The starting design was an antibody Fv set against the strands and a neighbouring helix of a bacterial alanine--tRNA ligase sequence, possibly a single domain of the enzyme. All structures and binding effects described here came from computational prediction, not laboratory measurement.

Target sequence: MLVLVAAIGDKVNVLVASKTKDVHAGNLVKELAPIVDGRGGGKPDMAMAGGSNQAKIQELLEAVAGKL

Starting design: VH: QVQLQESGPGLVKPSETLSLTCTVSGGSISSGGDLWGWIRQPPGKGLEWIGSIFSSGLTYYNPSLKSRVTISVDTSKNQFSLKMNSMTAADTAVYYCARDHDRDDPEDGYYDIGAFDYWGQGTLVTVSS VL: QSALTQPPSVSGAPGQRVAISCTGSSAKFFTVWAVHWYQQLPRTAPKLLIYGENKRPSGVPDRFSGSQSGTSASLVITGLQPEDEADYFCQSNDNFDMYAVFGTGTKVTVL

In silico complex, binder last:
Amino acid sequence: MLVLVAAIGDKVNVLVASKTKDVHAGNLVKELAPIVDGRGGGKPDMAMAGGSNQAKIQELLEAVAGKL
Amino acid sequence: QVQLQESGPGLVKPSETLSLTCTVSGGSISSGGDLWGWIRQPPGKGLEWIGSIFSSGLTYYNPSLKSRVTISVDTSKNQFSLKMNSMTAADTAVYYCARDHDRDDPEDGYYDIGAFDYWGQGTLVTVSS
Amino acid sequence: QSALTQPPSVSGAPGQRVAISCTGSSAKFFTVWAVHWYQQLPRTAPKLLIYGENKRPSGVPDRFSGSQSGTSASLVITGLQPEDEADYFCQSNDNFDMYAVFGTGTKVTVL
Repeated sequence: MLVLVAAIGDKVNVLVASKTKDVHAGNLVKELAPIVDGRGGGKPDMAMAGGSNQAKIQELLEAVAGKL
Repeated sequence: QVQLQESGPGLVKPSETLSLTCTVSGGSISSGGDLWGWIRQPPGKGLEWIGSIFSSGLTYYNPSLKSRVTISVDTSKNQFSLKMNSMTAADTAVYYCARDHDRDDPEDGYYDIGAFDYWGQGTLVTVSS
Repeated sequence: QSALTQPPSVSGAPGQRVAISCTGSSAKFFTVWAVHWYQQLPRTAPKLLIYGENKRPSGVPDRFSGSQSGTSASLVITGLQPEDEADYFCQSNDNFDMYAVFGTGTKVTVL
């Protein structure tokens, strides 16, 4: 599983890629996106979100660690 | 039951600013999950997405229009608005507002975002020289 | 610069099958975001017909179906009816962005 988080301009982009059935990328993105005041979605193997709260990127990364 | 209605002038002079408002009824903009969009269609042509906004004010714009477009939301009035500067004849179109509903389908495991499920009836805006 | 290309028109007799393609301009199209389809009857607003590649909203007949593979998507209408004469648009988001992109549109004519 891969999670990429980037601050681009005023926005936060999140990308999740998963090759395992144990991790549904779209489900994870739905859970993570509100942390950065955003919305996301996608497929079981690849999903993304966009948000505005760059101050919460570390909190998002900690939430990812808690899901693994 | 969600209904959207566009309001604003049908005639705009070249170089002036278009201002449209979409009023939402039968539902609330203040939920944090939906995007509220503006789409236009020149007569006899296809659909062009202009931009979309969350109730939080987070906004996404078509890159080709971004320099002259502002979308805003007023949750207390259950409305969102479009301003487009420097109008030209090429901007003559039917302007639609629409809801991009945040779907949660745990049985399918797909979270499909970006589908506009409710549309206003559209308002023709003519740019007359 | 992102584009979703559709044939300008397709036609069929009542009861026949027609298919409408929607092809992305980039090899990465449809990687994250599914395709959606809209029906637009003359002088009306578009109506959501298919979302999430292949899902029908309540009230859409099962003669409408969607599929997606690679950078291409397809809407199929079986048992074509006179009321299906309309413009059809595909739509998705561009690559890894939240930006909506509509297809070029296809007029379906019922002969």

Numbering runs sequentially along each chain. Binder residues always carry VH or VL, and residues without either label belong to the target.

On the target, Arg39 formed a salt bridge with VH Asp100 and lay against VH Phe54, VH Asp102 and VH Ile113. At the helix, VH Asp102 paired with Lys30, while VH Tyr111 covered Gly26, Asn27 and Lys30. VL Val32, VL Trp33 and VL Phe96 gathered around Met48.

Round 1 gave the binder VH p.Phe54Tyr, VH p.Leu58Phe, VH p.Asp100Ser and VL p.Val32Ile, and its predicted affinity fell. No reliable pose emerged, so the new contacts were unknown. Serine could not replace the charge that VH Asp100 offered Arg39, a plausible cost, though any of the substitutions could have contributed. The start remained the working design.

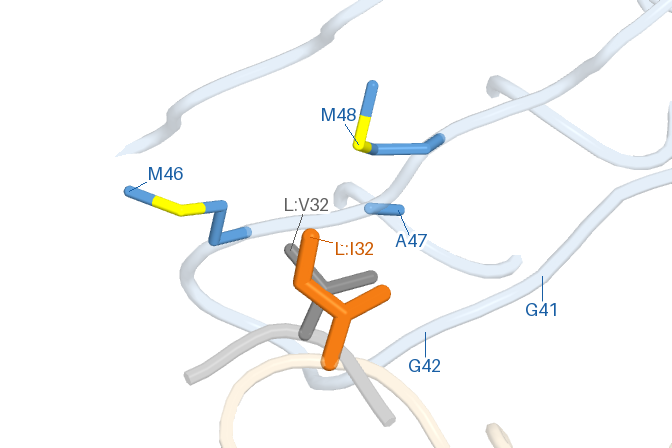
VL p.Val32Ile is shown with the old side chain in gray, the new one in orange, and target residues including Met46, Ala47 and Met48 in blue. Dashes in these pictures mark polar contacts in a single prediction; the description keeps to bonds found in a majority of the models.

Under round 2's VH p.Asp102Val, VL p.Val32Phe and VL p.Phe96Trp, modelled binding was worse. VH Val102 still touched Arg39 but could not form the salt bridge to Lys30. VL Phe32 reached Leu15, while VL Trp96 exchanged Leu15 for Asn13. The larger rings apparently did not make up for the lost charge pair, and the set was dropped.

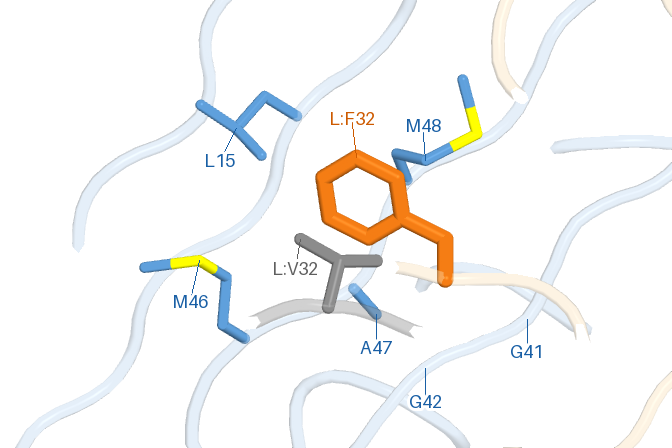
VL p.Val32Phe is shown beside target Leu15, Met46, Ala47 and Met48.

With VH p.Asp102Glu, VH p.Ile113Asp and VL p.Val32Tyr in round 3, the computed complex seemed far more loosely bound. The binder could not be placed with confidence. VH Ile113 had rested on Arg39, Gly40 and Gly41, where burying a carboxylate may have been costly. None of these changes was kept.

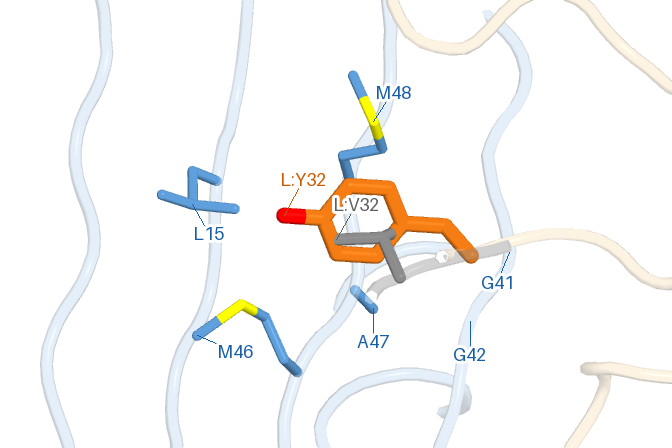
VL p.Val32Tyr is shown near target Leu15 and Met46 through Met48.

Round 4 combined VH p.Leu35Tyr, VH p.Leu58His and VH p.Asp102Gln, and in a word the prediction was worse. VH Tyr35 made fuller contact with Arg39, and VH His58 replaced packing on Gly51 and Ser52 with hydrogen bonds to Ser52 and the Asp37 backbone. Neutral VH Gln102, however, lost the Lys30 salt bridge, and backbone hydrogen bonds to Lys11 and Lys43 disappeared elsewhere. Those losses may have outweighed the gains, and the working design stood.

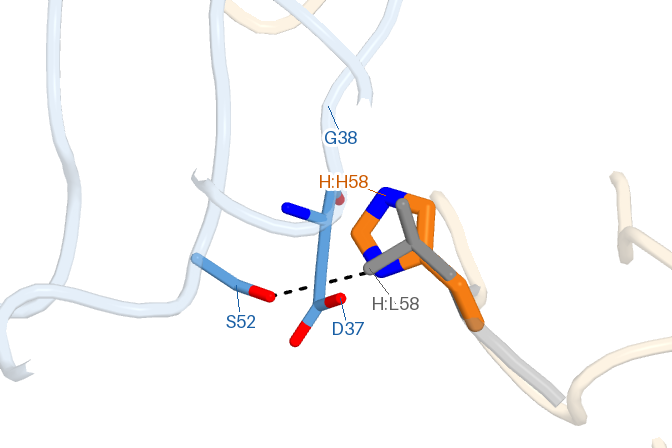
VH p.Leu58His is shown with target Asp37, Gly38 and Ser52, the old binder overlaid on the new pose.

Once round 5 introduced VH p.Ser56Asn, VH p.Tyr110Asn and VH p.Tyr111Asn, the binder was predicted to bind far more tightly. VH Asn56 hydrogen-bonded to the Asp37 backbone, where serine had made no lasting contact. VH Asn110 largely let go of Lys43, while VH Asn111 preserved the hydrogen bonds to Asn27 and the Gly42 backbone. VH Arg103 also gained a backbone hydrogen bond to Lys30. Smaller polar side chains may have let the loop settle better against the helix. This became the working design.

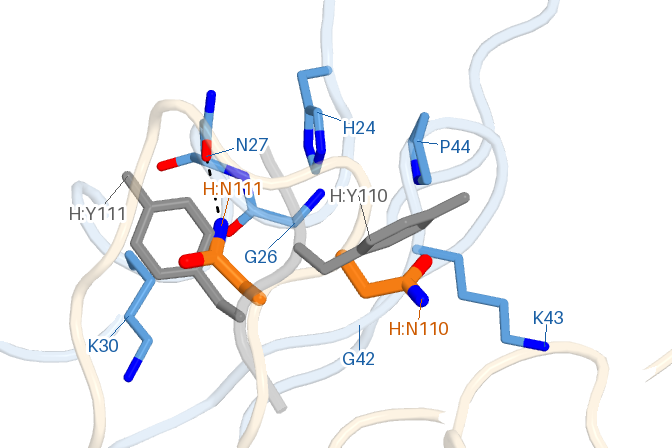
VH p.Tyr111Asn and VH p.Tyr110Asn are shown with target Gly26, Asn27, Lys30, Gly42 and Lys43.

When the binder carried VH p.Phe54Arg, VH p.Tyr60Phe, VH p.Ala115Ile and VL p.Phe96Met in round 6, its expected affinity rose. VH Phe60, lacking the hydroxyl, moved from Lys11 to Gly38 and Arg39, and flexible VL Met96 lay on Asn13 and Met48 instead of Leu15 and Met46. New salt bridges joined VH Asp102 to Arg39 and VH Asp104 to Lys30. These perhaps offset the positive charge of VH Arg54 near Arg39 and the loss of the VH Asn56 hydrogen bond. VH Ile115 had no stable target contact. All four substitutions were carried forward.

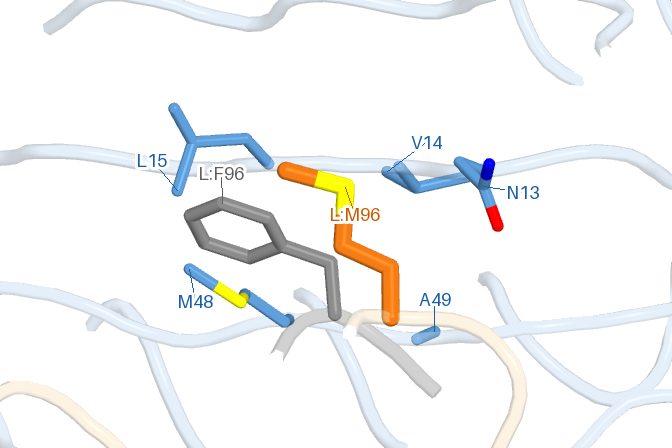
VL p.Phe96Met is shown with target Asn13, Leu15 and Met48, the old binder overlaid on the new pose.

Under round 7's VH p.Phe60Met, VH p.Asp100Gly, VH p.Asp108Ile and VH p.Ile113Val, predicted binding was far worse. There was no trustworthy pose to inspect. The set removed both the VH Asp100 charge and the VH Phe60 ring from around Arg39, which seemed a likelier cause than changes to the other two residues, which had only grazed the target. It was discarded.

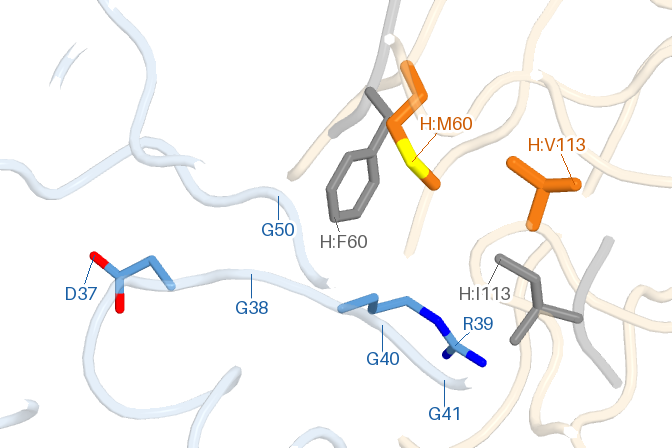
VH p.Phe60Met and VH p.Ile113Val are shown along target Asp37 through Gly41.

With VH p.Arg54Ile, VH p.Asp100Tyr, VL p.Glu53Tyr and VL p.Met96Leu in round 8, the modelled complex seemed looser. VH Ile54 removed the like charge near Arg39, but VH Tyr100 offered that arginine only packing in place of a salt bridge. VL Leu96 traded packing on Asn13 and Met48 for a backbone hydrogen bond to Asn13, and VL Tyr53 stayed out of steady contact. The result again suggested a need for VH Asp100, and the working design was unchanged.

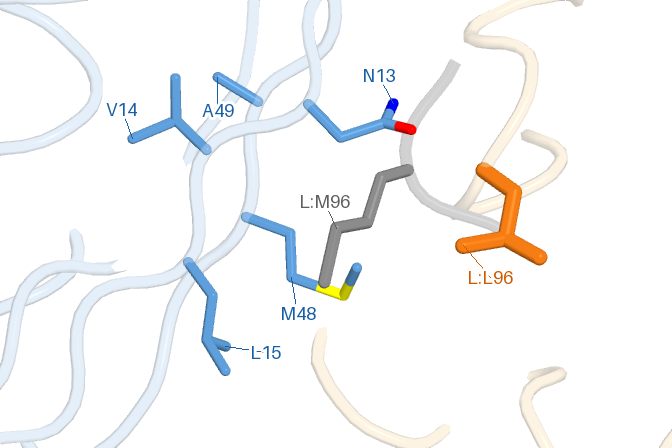
VL p.Met96Leu is shown beside target Asn13, Leu15 and Met48.

Round 9 brought VH p.Leu35Lys, VH p.Asp102Glu, VH p.Asn110Asp and VL p.Val32Trp, and in short the prediction was much worse. Without a dependable pose, only the old contacts offered clues. VH Leu35 had touched Arg39, which could repel a lysine, and tryptophan may have fitted poorly where VL Val32 met Met46, Ala47 and Met48. The set was not retained.

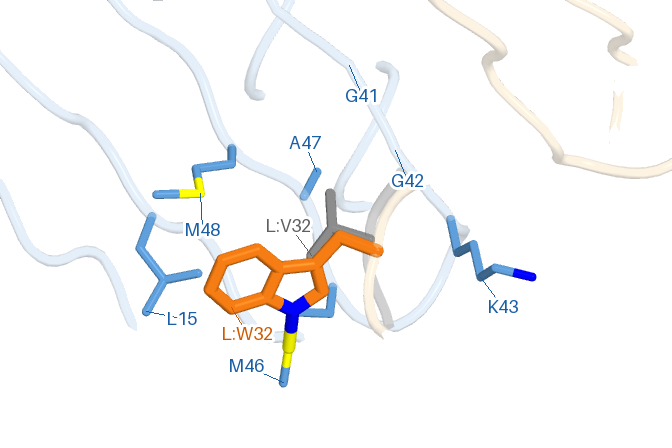
VL p.Val32Trp is shown with target Leu15, Lys43 and Met46 through Met48.

Once round 10 introduced VH p.Asn111Thr, VL p.Glu53Tyr and VL p.Met98Trp, the binder was predicted to bind more loosely. VH Thr111 kept the backbone pairing with Gly42 but lost the Gly26 contact and the hydrogen bond to the Asn27 backbone, perhaps because threonine lacked the reach. VL Trp98 added packing on Gly40 and Met48, VL Tyr53 again found no partner, and VL Asp97 lost its salt bridge to Lys11. The working design stayed in place.

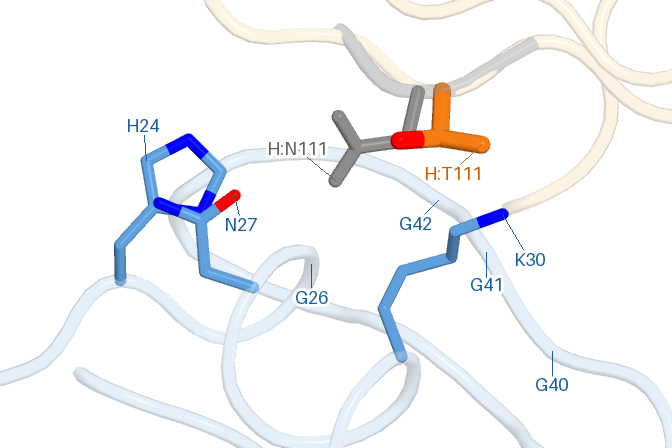
VH p.Asn111Thr is shown near target Gly26, Asn27, Lys30 and Gly42.

When the binder carried VH p.Leu35Tyr, VL p.Thr31Leu and VL p.Met98Gly in round 11, its computed affinity held roughly steady. VL Gly98 gave up methionine's contacts with Arg39, Ala49 and Gly50, while VL Leu31 gained a hydrophobic contact with Met46. VH Tyr35 lay on Arg39 as leucine had, and VH Arg54 no longer sat close to that charge. Gains and losses may have cancelled, and the variant was not adopted.

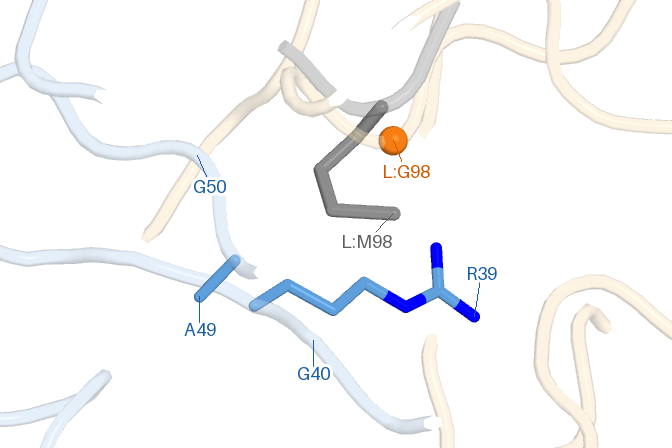
VL p.Met98Gly is shown with target Arg39, Gly40, Ala49 and Gly50.

Under round 12's VH p.Asn110Ala, VH p.Asn111Ser and VL p.Val32Thr, expected binding was worse. VH Ala110 remained marginal to the interface. VH Ser111 held the Gly42 backbone but lost Gly26, Asn27 and Lys30, again suggesting too short a side chain. The more polar VL Thr32 lost Met46, and the salt bridge from VL Asp97 to Lys11 broke. These substitutions were set aside.

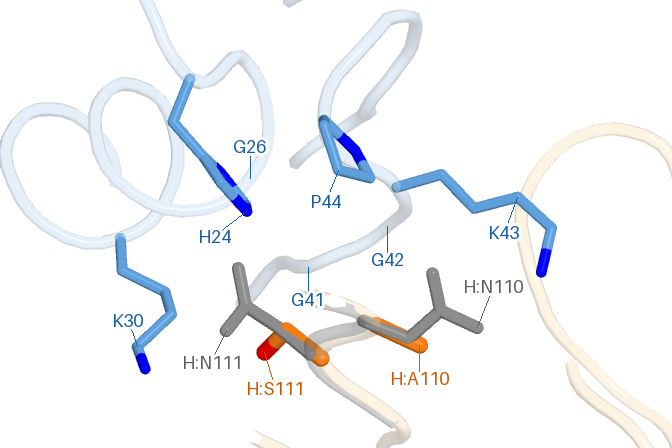
VH p.Asn111Ser and VH p.Asn110Ala are shown with target Gly26, Lys30 and Gly41 through Pro44.

With VH p.Leu35Tyr, VL p.Lys28Arg and VL p.Trp33Asn in round 13, the predicted complex seemed more tightly bound. VL Asn33 surrendered tryptophan's packing on Gly40, Gly41 and Met48, but VL Met98 spread onto Gly40 and Met48, possibly compensating. Lys11 exchanged its salt bridge with VL Asp97 for a hydrogen bond with VL Tyr99. As in round 11, VH Tyr35 lay against Arg39 and the close approach of VH Arg54 disappeared. VL Arg28 made no lasting contact. No single substitution could be credited, and all three entered the working design.

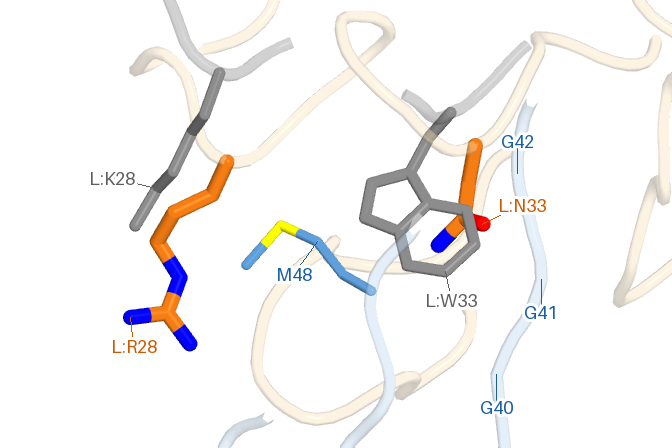
VL p.Trp33Asn and VL p.Lys28Arg are shown with target Gly40, Gly41, Gly42 and Met48.

Round 14 combined VH p.Gly109Asn, VH p.Asn111Tyr, VH p.Gly114Pro and VL p.Tyr99Val, and put briefly the prediction was far worse. VH Asn109 lost the backbone hydrogen bond to His24, and VH Tyr111 lost the backbone pairing with Gly42. VH Pro114 pressed on Arg39, while VH Asp102 switched from Arg39 to Lys30, which VH Asp104 released. Replacing two glycines and enlarging a neighbour probably reshaped the loop. VL Val99 also lost the hydrogen bond to Lys11. Nothing was carried forward.

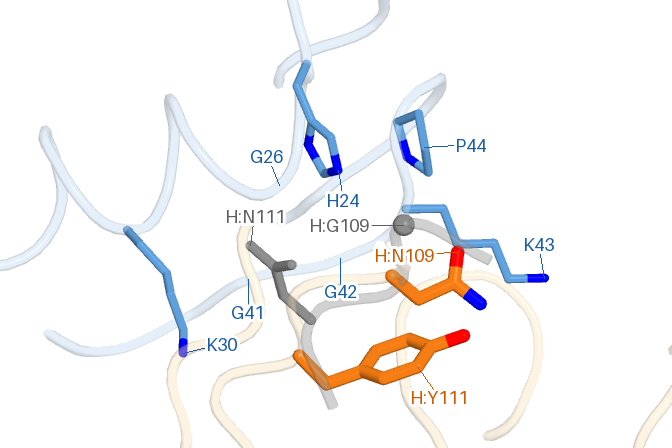
VH p.Asn111Tyr and VH p.Gly109Asn are shown near target His24, Lys30, Gly42 and Lys43.

Once round 15 introduced VH p.Leu58His, VH p.Asn110Gly, VL p.Thr31Asn and VL p.Tyr99Phe, the binder was modelled as binding more loosely. VH His58 added a hydrogen bond to the Asp37 backbone, and VH Gly110 and VL Asn31 replaced residues that had only brushed the target. VL Phe99 lacked the hydroxyl to bond with Lys11, a possible cost, although VL Asp97 regained its salt bridge there. The contacts did not clearly explain the decline, and the set was dropped.

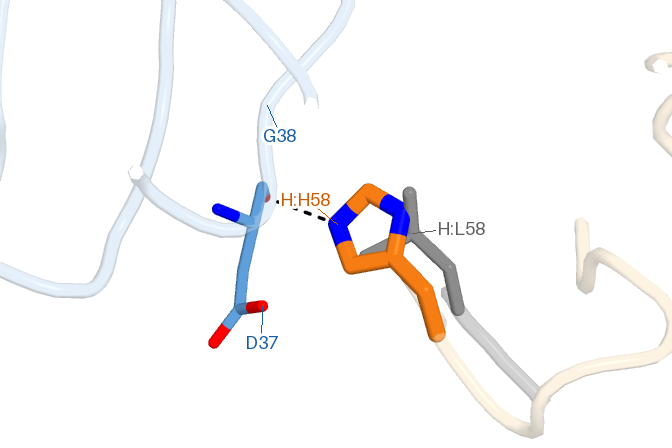
VH p.Leu58His is shown beside target Asp37 and Gly38.

The best design overall was that of round 13, which also carried the substitutions of rounds 5 and 6. It was predicted to bind far better than the start, with a confidently modelled interface.

Final design: VH: QVQLQESGPGLVKPSETLSLTCTVSGGSISSGGDYWGWIRQPPGKGLEWIGSIRSNGLTFYNPSLKSRVTISVDTSKNQFSLKMNSMTAADTAVYYCARDHDRDDPEDGNNDIGIFDYWGQGTLVTVSS VL: QSALTQPPSVSGAPGQRVAISCTGSSARFFTVNAVHWYQQLPRTAPKLLIYGENKRPSGVPDRFSGSQSGTSASLVITGLQPEDEADYFCQSNDNMDMYAVFGTGTKVTVL

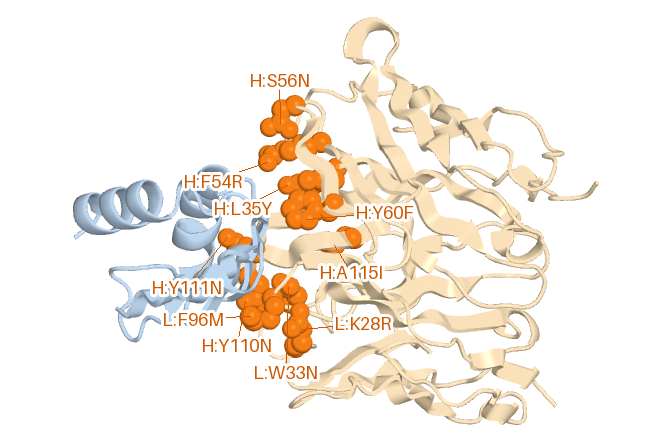
The whole final complex is shown with the target in pale blue, the binder in pale orange, and side chains that differ from the start as orange spheres.

Because substitutions always came in groups, the preferences at single positions remained inferences. The predictions favored surrounding Arg39 with short acids, VH Asp100 and VH Asp102, and with packing from VH Tyr35, VH Phe60 and VL Met98. At the helix they favored VH Asp104 opposite Lys30 and a compact amide, VH Asn111, that touched Gly26 and Lys30 while pairing its backbone with Gly42. Nearby, VH Gly109 held His24. They also favored moderately sized hydrophobic side chains, VL Val32 and VL Met98 over Met48 and VL Met96 on Asn13, with the VL Tyr99 hydroxyl available to Lys11.

The changes to avoid were those seen only in declining variants: replacing VH Asp100 or VH Asp102, even the latter with glutamate; exchanging VH Asn111 for a shorter or an aromatic residue; making VL Val32 larger or polar; and disturbing VH Leu58, VH Ile113, VL Tyr99, VH Gly109 or VH Gly114. Aromatic bulk alone offered no assurance on this glycine-rich surface, since every predicted improvement included trading at least one ring for a non-aromatic side chain.